Designing a nanobody against RsmD

The binder covers a patch of loops, strands and helix on RsmD, a 16S rRNA (guanine(966)-N(2))-methyltransferase from Bacillales. All structures and binding effects here are computed, not measured.

Target sequence: MRVISGSRKGTSLKSLPGTSTRPTSDKVKESVFNKIGPYFDGGTVVELFGGSGSIAIEALSRGMEQAIVFEKNPKACAIIKANAEKCRMEECLLIEKRDARQAAAVLKSKEVSIDLLFVDPPYATVEYYDVIKDVIAQGVVAENATIICEHDKHIDLPEHYDTYSQISSAIYGSTAITIYKKRG

Starting nanobody: QVQLVESGGGLVQAGGSLRLSCAASGFTSSIPNTHWYRQAPGKEREWVAAIITIPGSTHYADSVKGRFTISRDNAKNTVYLQMNSLKPEDTAVYYCNVREFRLGLKTEQYWGQGTQVTVSS

Predicted complex (target, then binder):
């Protein structure tokens, strides 16, 4: 996989060796960022269940200023670190080595405001997406923020998380991308 | 305590050039990112350009691409906006915005008081 656009366009990124079968394809990543960007004027991206960190790195390459990636798997954390170092992003990408379901409390204590939120749990378990309720309830999601969920196409995500509503849902093979924004 | 002083504004004929400066003092313990915004009378403030120290990039609004160049002099702790081929629609108060990031923490933002740019036809 690679950085598609921005300041690090064309940089090759590592994925988990041998045991991972689901890196976000370059085509899916390009499509998502074309909808939500394609470029950003700063702010904070949070990637929950980070895997390789390729989404956070793409967001930084396209103009986001800080990334916080939640990932509890040590092998995945090592890959995220290596990818960030290759992109010279280690000073703007923080790896929170913990369960992403703890993100609301961690982000509240840091007084972080999320401008882009990516949620891609390792299993098609609806409970993992409940973290979205928690970060909204803790007030750490910016009013103009975009929430992006990658999920199995057979999972029905809620129409709403509080005042945030689905604005897009698209299917790419077995994967769906659902995007939420605050309704004004 | 962080202080930002913009300078270099003034009156210029269409097609001319100006160089704005944003001098910072009062310190950061992290690498700051600097943005320029502008606000014309009766309009909303709009983003113009940014210099992002990490990963090391410059970004521009479509309306200024190819005419404006943002740069940084680390020795002087100063960011510049070189504005070439100026148009009357570039007339605005230009504001420097510095965003101080301590990785994983709240972003702090600091604003200058602004410098007027007036482009006559």
């Amino acid at each position: 996989m690679r950085v598609i656009s921005g300041s690090r366009k064309g940089t090759s990124l590592k994925s988990l060796p041998g045991t991972s079968t689901r890196p976000t394809s370059d085509k899916v990543k390009e499509s998502v960022f074309n909808k939500i960007g394609p470029y950003f004027d700063g702010g904070t991206v949070v990637e929950l269940f980070g895997g390789s960190g390729s989404i956070a790195i793409e967001a930084l390459s396209r103009g986001m200023e800080q990334a916080i990636v939640f990932e509890k798997n040590p092998k995945a954390c090592a890959i995220i670190k290596a990818n960030a170092e290759k992109c010279r992003m280690e000073e703007c990408l923080l790896i929170e080595k913990r369960d992403a379901r703890q993100a609301a409390a961690v982000l509240k204590s840091k007084e972080v405001s999320i401008d882009l939120l990516f949620v891609d749990p390792p299993y098609a378990t609806v409970e993992y997406y409940d973290v979205i309720k928690d970060v909204i309830a803790q007030g750490v999601v910016a009013e103009n923020a975009t929430i992006i969920c990658e999920h199995d196409k057979h999972i029905d995500l809620p129409e709403h998380y509080d005042t945030y509503s689905q604005i897009s849902s698209a299917i790419y093979g077995s994967t769906a991308i659902t995007i939420y924004k605050k309704r004004g | 305590q962080v202080q930002l002083v913009e300078s270099g504004g003034g009156l210029v004929q269409a097609g001319g050039s100006l160089r704005l400066s944003c001098a910072a003092s009062g310190f950061t313990s992290s690498i700051p990112n600097t943005h320029w915004y502008r606000q014309a009378p009766g309009k909303e403030r709009e983003w113009v350009a940014a210099i992002i120290t990490i990963p090391g990039s410059t970004h521009y609004a479509d309306s200024v691409k190819g005419r404006f160049t943002i740069s940084r002099d680390n020795a002087k702790n100063t960011v510049y906006l070189q504005m070439n081929s100026l148009k009357p629609e570039d007339t605005a108060v230009y504001y420097c915005n510095v965003r101080e990031f301590r990785l994983g923490l709240k972003t702090e933002q600091y604003w200058g008081q602004g410098t007027q740019v007036t482009v006559s036809s």

Residues are numbered sequentially along each chain, not by an antibody scheme. Each variant is made from, and compared with, the parent sequence, meaning the best design so far.

Problem: Say we engineer P55E/R99P/L105F into the binder. Is the prediction gain, loss or no real change in binding?

Solution: Loss. In the parent, Pro55 (CDR2) contacts target Arg8 and Met89. In CDR3, Arg99 forms a salt bridge with target Glu65 and hydrogen-bonds to the Asp41 backbone, while Leu105 contacts Gln66 and Lys110. Proline cannot make that salt bridge, but the variant has no reliable pose and no substitution can be blamed alone.

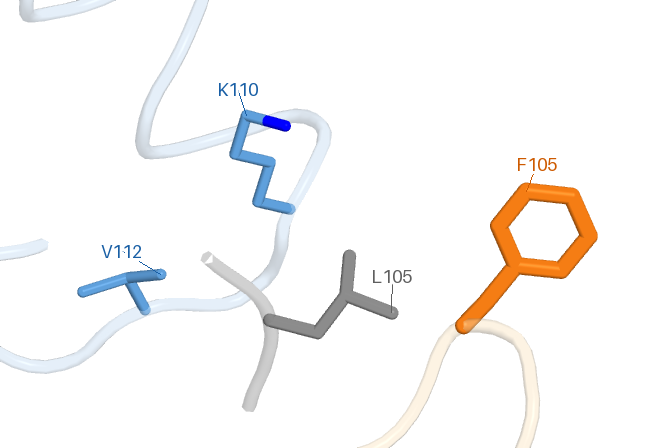
L105F beside target Lys110 and Val112, with the old side chain gray, the new one orange and target residues blue. Dashes in these pictures mark polar contacts in a single prediction; the text goes by what most predictions agree on, which may be fewer bonds.

Problem: Does P55N make a better or a worse predicted binder?

Solution: A worse binder. Pro55 rests against target Arg8 and Met89, and its backbone hydrogen-bonds to Arg8. Asparagine is more polar and flexible, so it may lose both the ring's packing and its hold on CDR2.

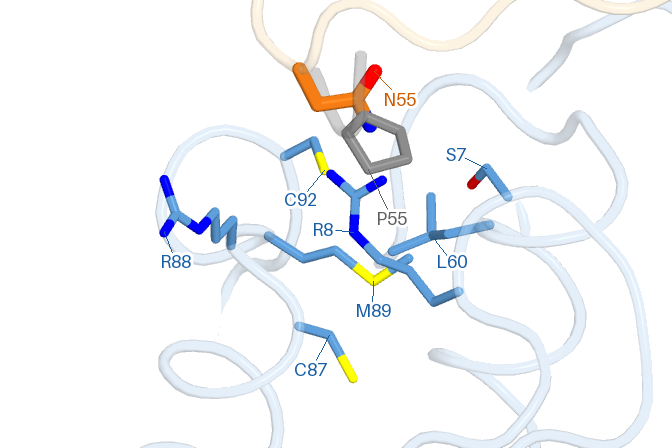
P55N with target Arg8, Met89 and Cys92.

Problem: A quick check on L103K: predicted gain, loss or wash?

Solution: Loss. Leu103 in CDR3 lies against target Glu91, Cys92, Leu93 and Leu94. Despite the nearby glutamate, lysine probably brings charge to a spot that suits a hydrocarbon.

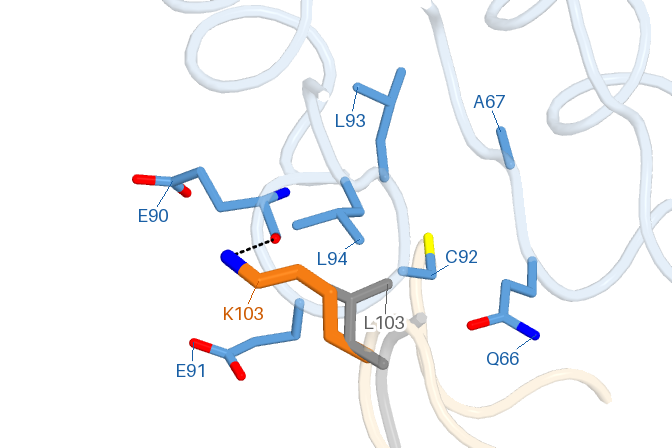
L103K with target Glu91, Cys92, Leu93 and Leu94.

Problem: After L103Y, is the binder predicted to attach better than before?

Solution: No, less well. Tyrosine offers plenty of nonpolar surface, yet the variant finds no dependable pose. The patch around target Leu93 and Leu94 seems to need leucine's size and shape too.

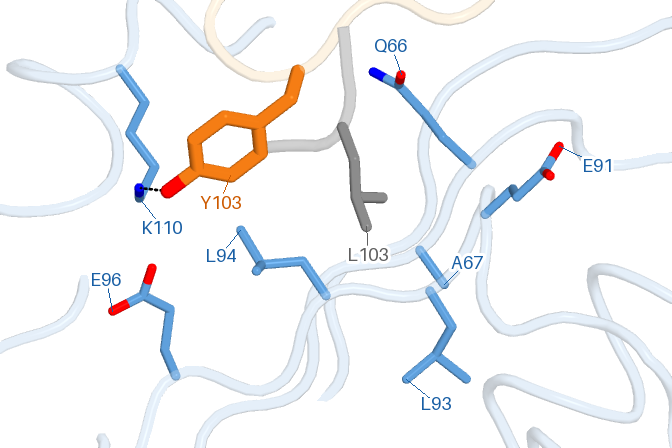
L103Y with target Glu91, Leu93 and Leu94.

Problem: Is R99V/L103K/G104V bad news for predicted binding?

Solution: Yes, bad news. Valine cannot replace Arg99's salt bridge to target Glu65, and L103K already loses alone. G104V adds bulk where the CDR3 backbone hydrogen-bonds to target Gln66. Their separate shares are unknown.

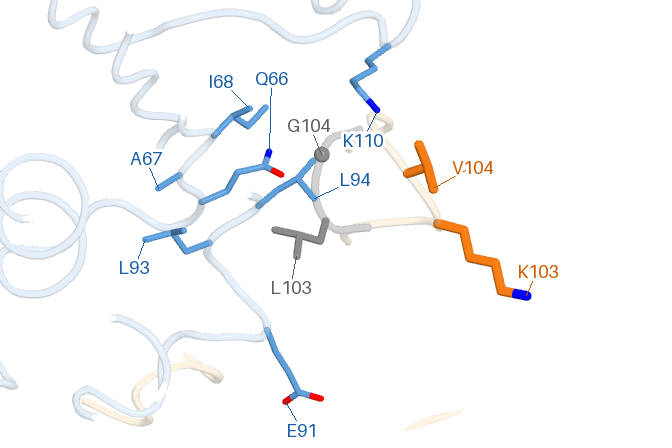
L103K/G104V with target Gln66, Leu93 and Leu94.

Problem: Say we introduce G104S. Should we expect gain, loss or no real change?

Solution: Loss. Gly104 reaches target Gln66 through its backbone. Serine has the same backbone atoms, but its side chain may crowd the site or disfavor a bend that glycine allows.

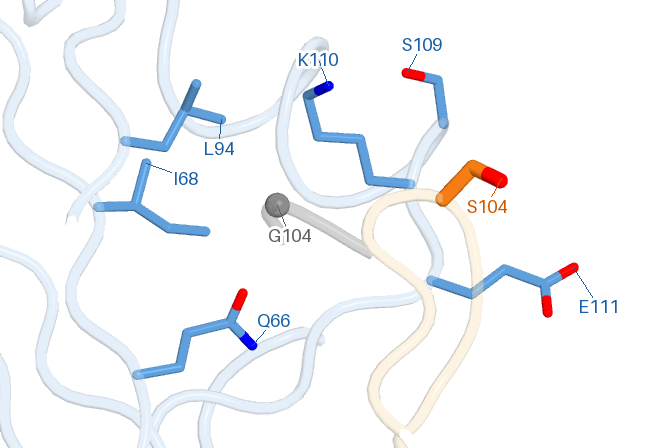
G104S with target Gln66, Ile68 and Leu94.

Problem: Is the modelled binder better or worse with N33E?

Solution: Worse. Asn33 in CDR1 touches and hydrogen-bonds to target Glu65. Glutamate replaces a hydrogen-bond donor with a negative charge, which probably repels that acid.

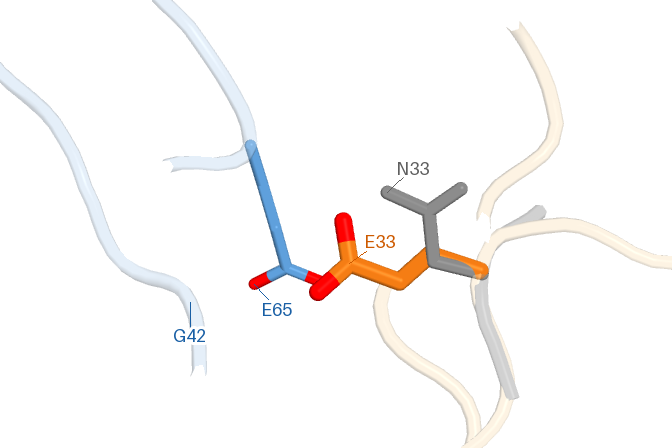
N33E with target Gly42 and Glu65.

Problem: Is G56D a computed gain, loss or wash?

Solution: Gain. Position 56 in CDR2 only grazes target Arg8, whether as glycine or aspartate, and Pro55 loses its backbone hydrogen bond to that arginine. The contacts do not explain the improvement, though longer-range charge attraction might contribute. G56D joins the parent sequence.

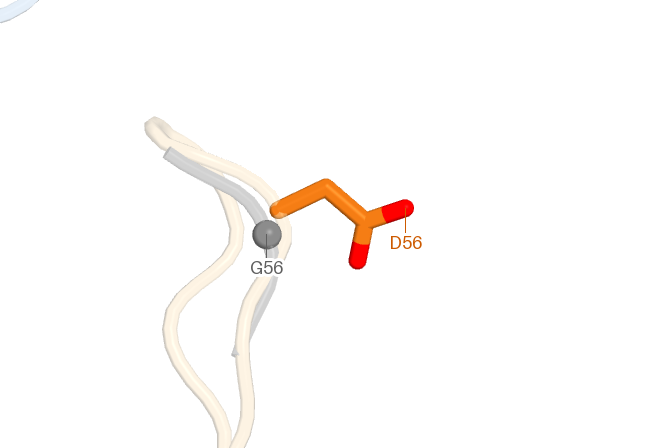
G56D, with no target residue near enough to be drawn.

Problem: With G104H, is the binder expected to attach better?

Solution: No, far less well. Histidine puts a ring where Gly104's backbone meets target Gln66, and no convincing pose emerges. As with serine, crowding or backbone strain is a plausible cause.

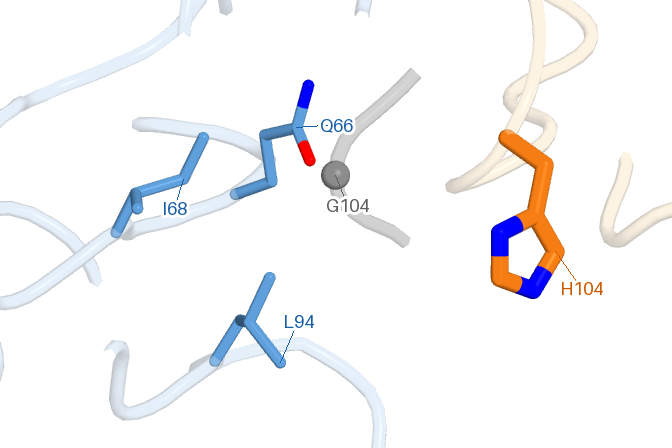
G104H with target Gln66, Ile68 and Leu94.

Problem: Does K106Y spell bad news for modelled binding?

Solution: Yes, very bad news. Lys106 in CDR3 lies against target Glu111. A flexible, positive side chain probably suits this acidic neighbor better than a stiff, neutral ring, although the parent shows no salt bridge there.

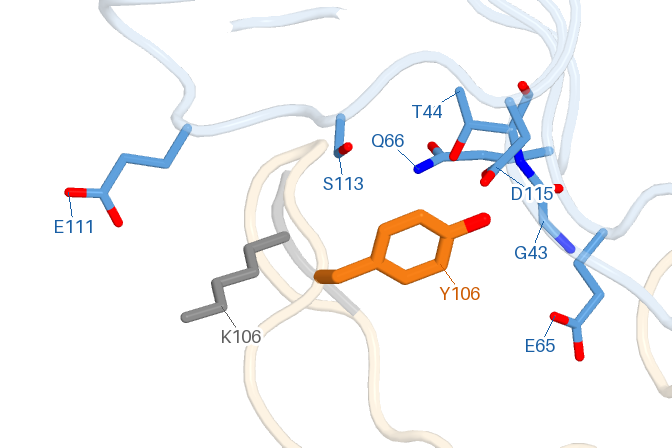
K106Y with target Gln66, Glu111 and Asp115.

Problem: Say we make P55G. Is the forecast gain, loss or no real change?

Solution: A large loss. In the current parent, Pro55 nestles against target Met89 and Cys92. Glycine removes the ring that makes those contacts and probably loosens the loop.

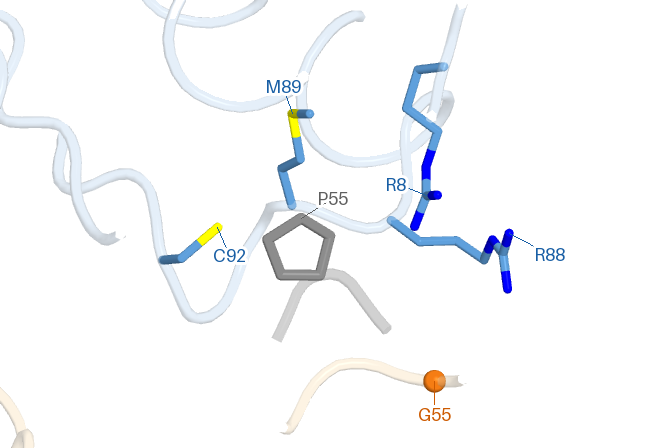
P55G with target Arg8, Met89 and Cys92.

Problem: Does P55F give a better or a worse binder in the prediction?

Solution: A much worse binder. Phenylalanine could in principle suit target Met89 and Cys92, but the variant cannot be placed with confidence. Since small, polar and aromatic replacements all lose, proline's compact rigidity seems to be what matters.

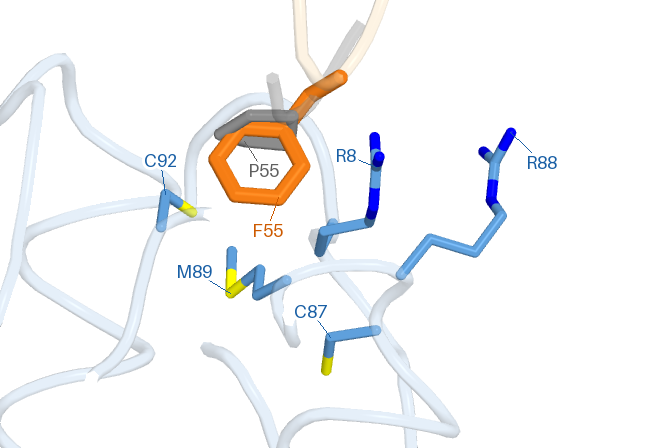
P55F with target Arg8, Met89 and Cys92.

Problem: A quick check on T107I: expected gain, loss or wash?

Solution: A large gain. Thr107 in CDR3 hardly reaches target Gln66, whereas Ile107 packs against both Gly43 and Gln66. Isoleucine keeps threonine's branching but is longer and nonpolar, so it likely fills spare space. T107I is carried forward.

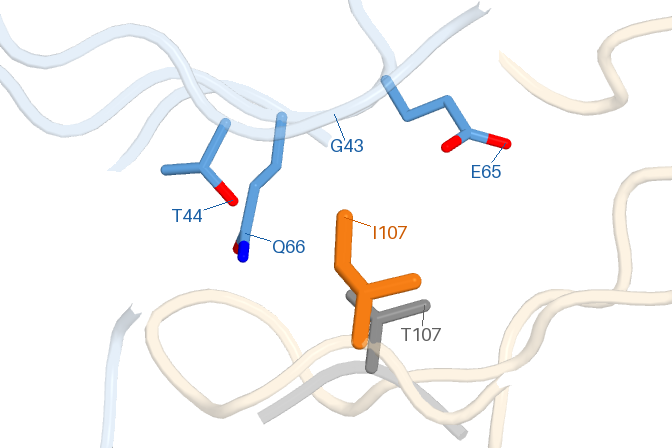
T107I with target Gly43, Thr44 and Gln66.

Problem: After S57A/H59Y/L105Q, is the binder predicted to attach better?

Solution: Yes, it attaches better. In CDR2, His59 touches target Gly63, while Tyr59 also reaches Tyr39, Ser61 and Arg62 and hydrogen-bonds to the Ser61 backbone. Ala57, like the serine before it, just brushes target Ser7. Gln105 keeps the backbone bond to target Gln66 but gives up leucine's contact with Lys110. Tyrosine's longer reach is a plausible explanation, but no variant isolates it. All three substitutions are kept.

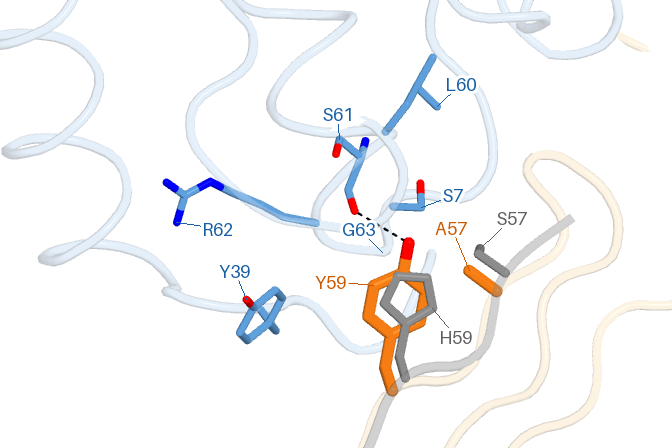
H59Y/S57A with target Ser7, Tyr39, Ser61, Arg62 and Gly63.

Problem: Is G104S, made in this updated parent, bad news for predicted binding?

Solution: Yes, very bad news. Gly104 still bonds to target Gln66 through its backbone, and the serine variant again lacks a trustworthy pose. Changes elsewhere apparently leave this position no more tolerant of a side chain.

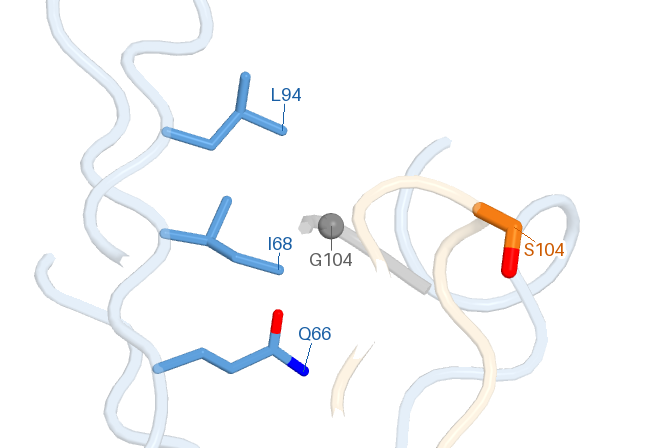
G104S with target Gln66, Ile68 and Leu94.

The best design overall carries G56D/S57A/H59Y/L105Q/T107I. It is predicted to bind far better than the starting nanobody, with a confidently modelled interface.

Final sequence: QVQLVESGGGLVQAGGSLRLSCAASGFTSSIPNTHWYRQAPGKEREWVAAIITIPDATYYADSVKGRFTISRDNAKNTVYLQMNSLKPEDTAVYYCNVREFRLGQKIEQYWGQGTQVTVSS

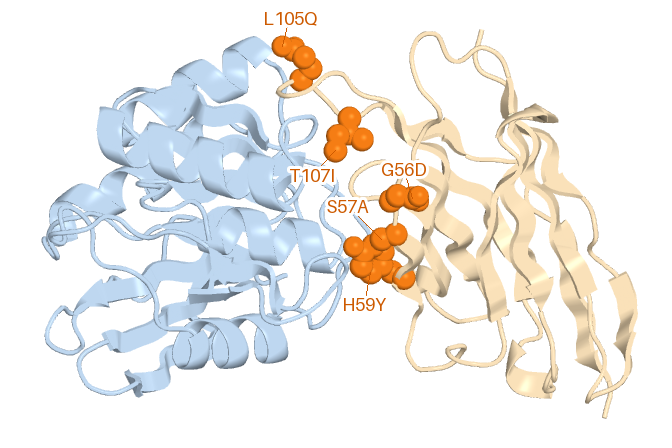
The final complex, with the target pale blue, the binder pale orange and side chains that differ from the start as orange spheres.

What does this target want? The predictions favor hydrogen-bond donors and positive charge around its acids. Binder Asn33, His35 and Arg99 engage target Glu65, while Arg99 and framework Tyr37 hydrogen-bond to Asp41, with Trp47 packed alongside. Binder Lys106 lies against target Glu111.

They also favor well-fitted nonpolar side chains: binder Pro55 on Met89, Ile54 on Glu91 and Cys92, and Leu103 on the stretch from Glu91 to Leu94. Target Gln66 takes backbone hydrogen bonds from binder Gly104 and Gln105 and packing from Phe101 and Ile107. Aspartate at binder position 56 helps for unclear reasons, and Tyr59 adds broad contact, with its own contribution untested.

The predictions argue against an acid at binder position 33, replacing Pro55, lysine or tyrosine at 103, a side chain at 104 and tyrosine at 106. Here the gains come from positions with little contact to begin with, while the close-fitting core is best preserved.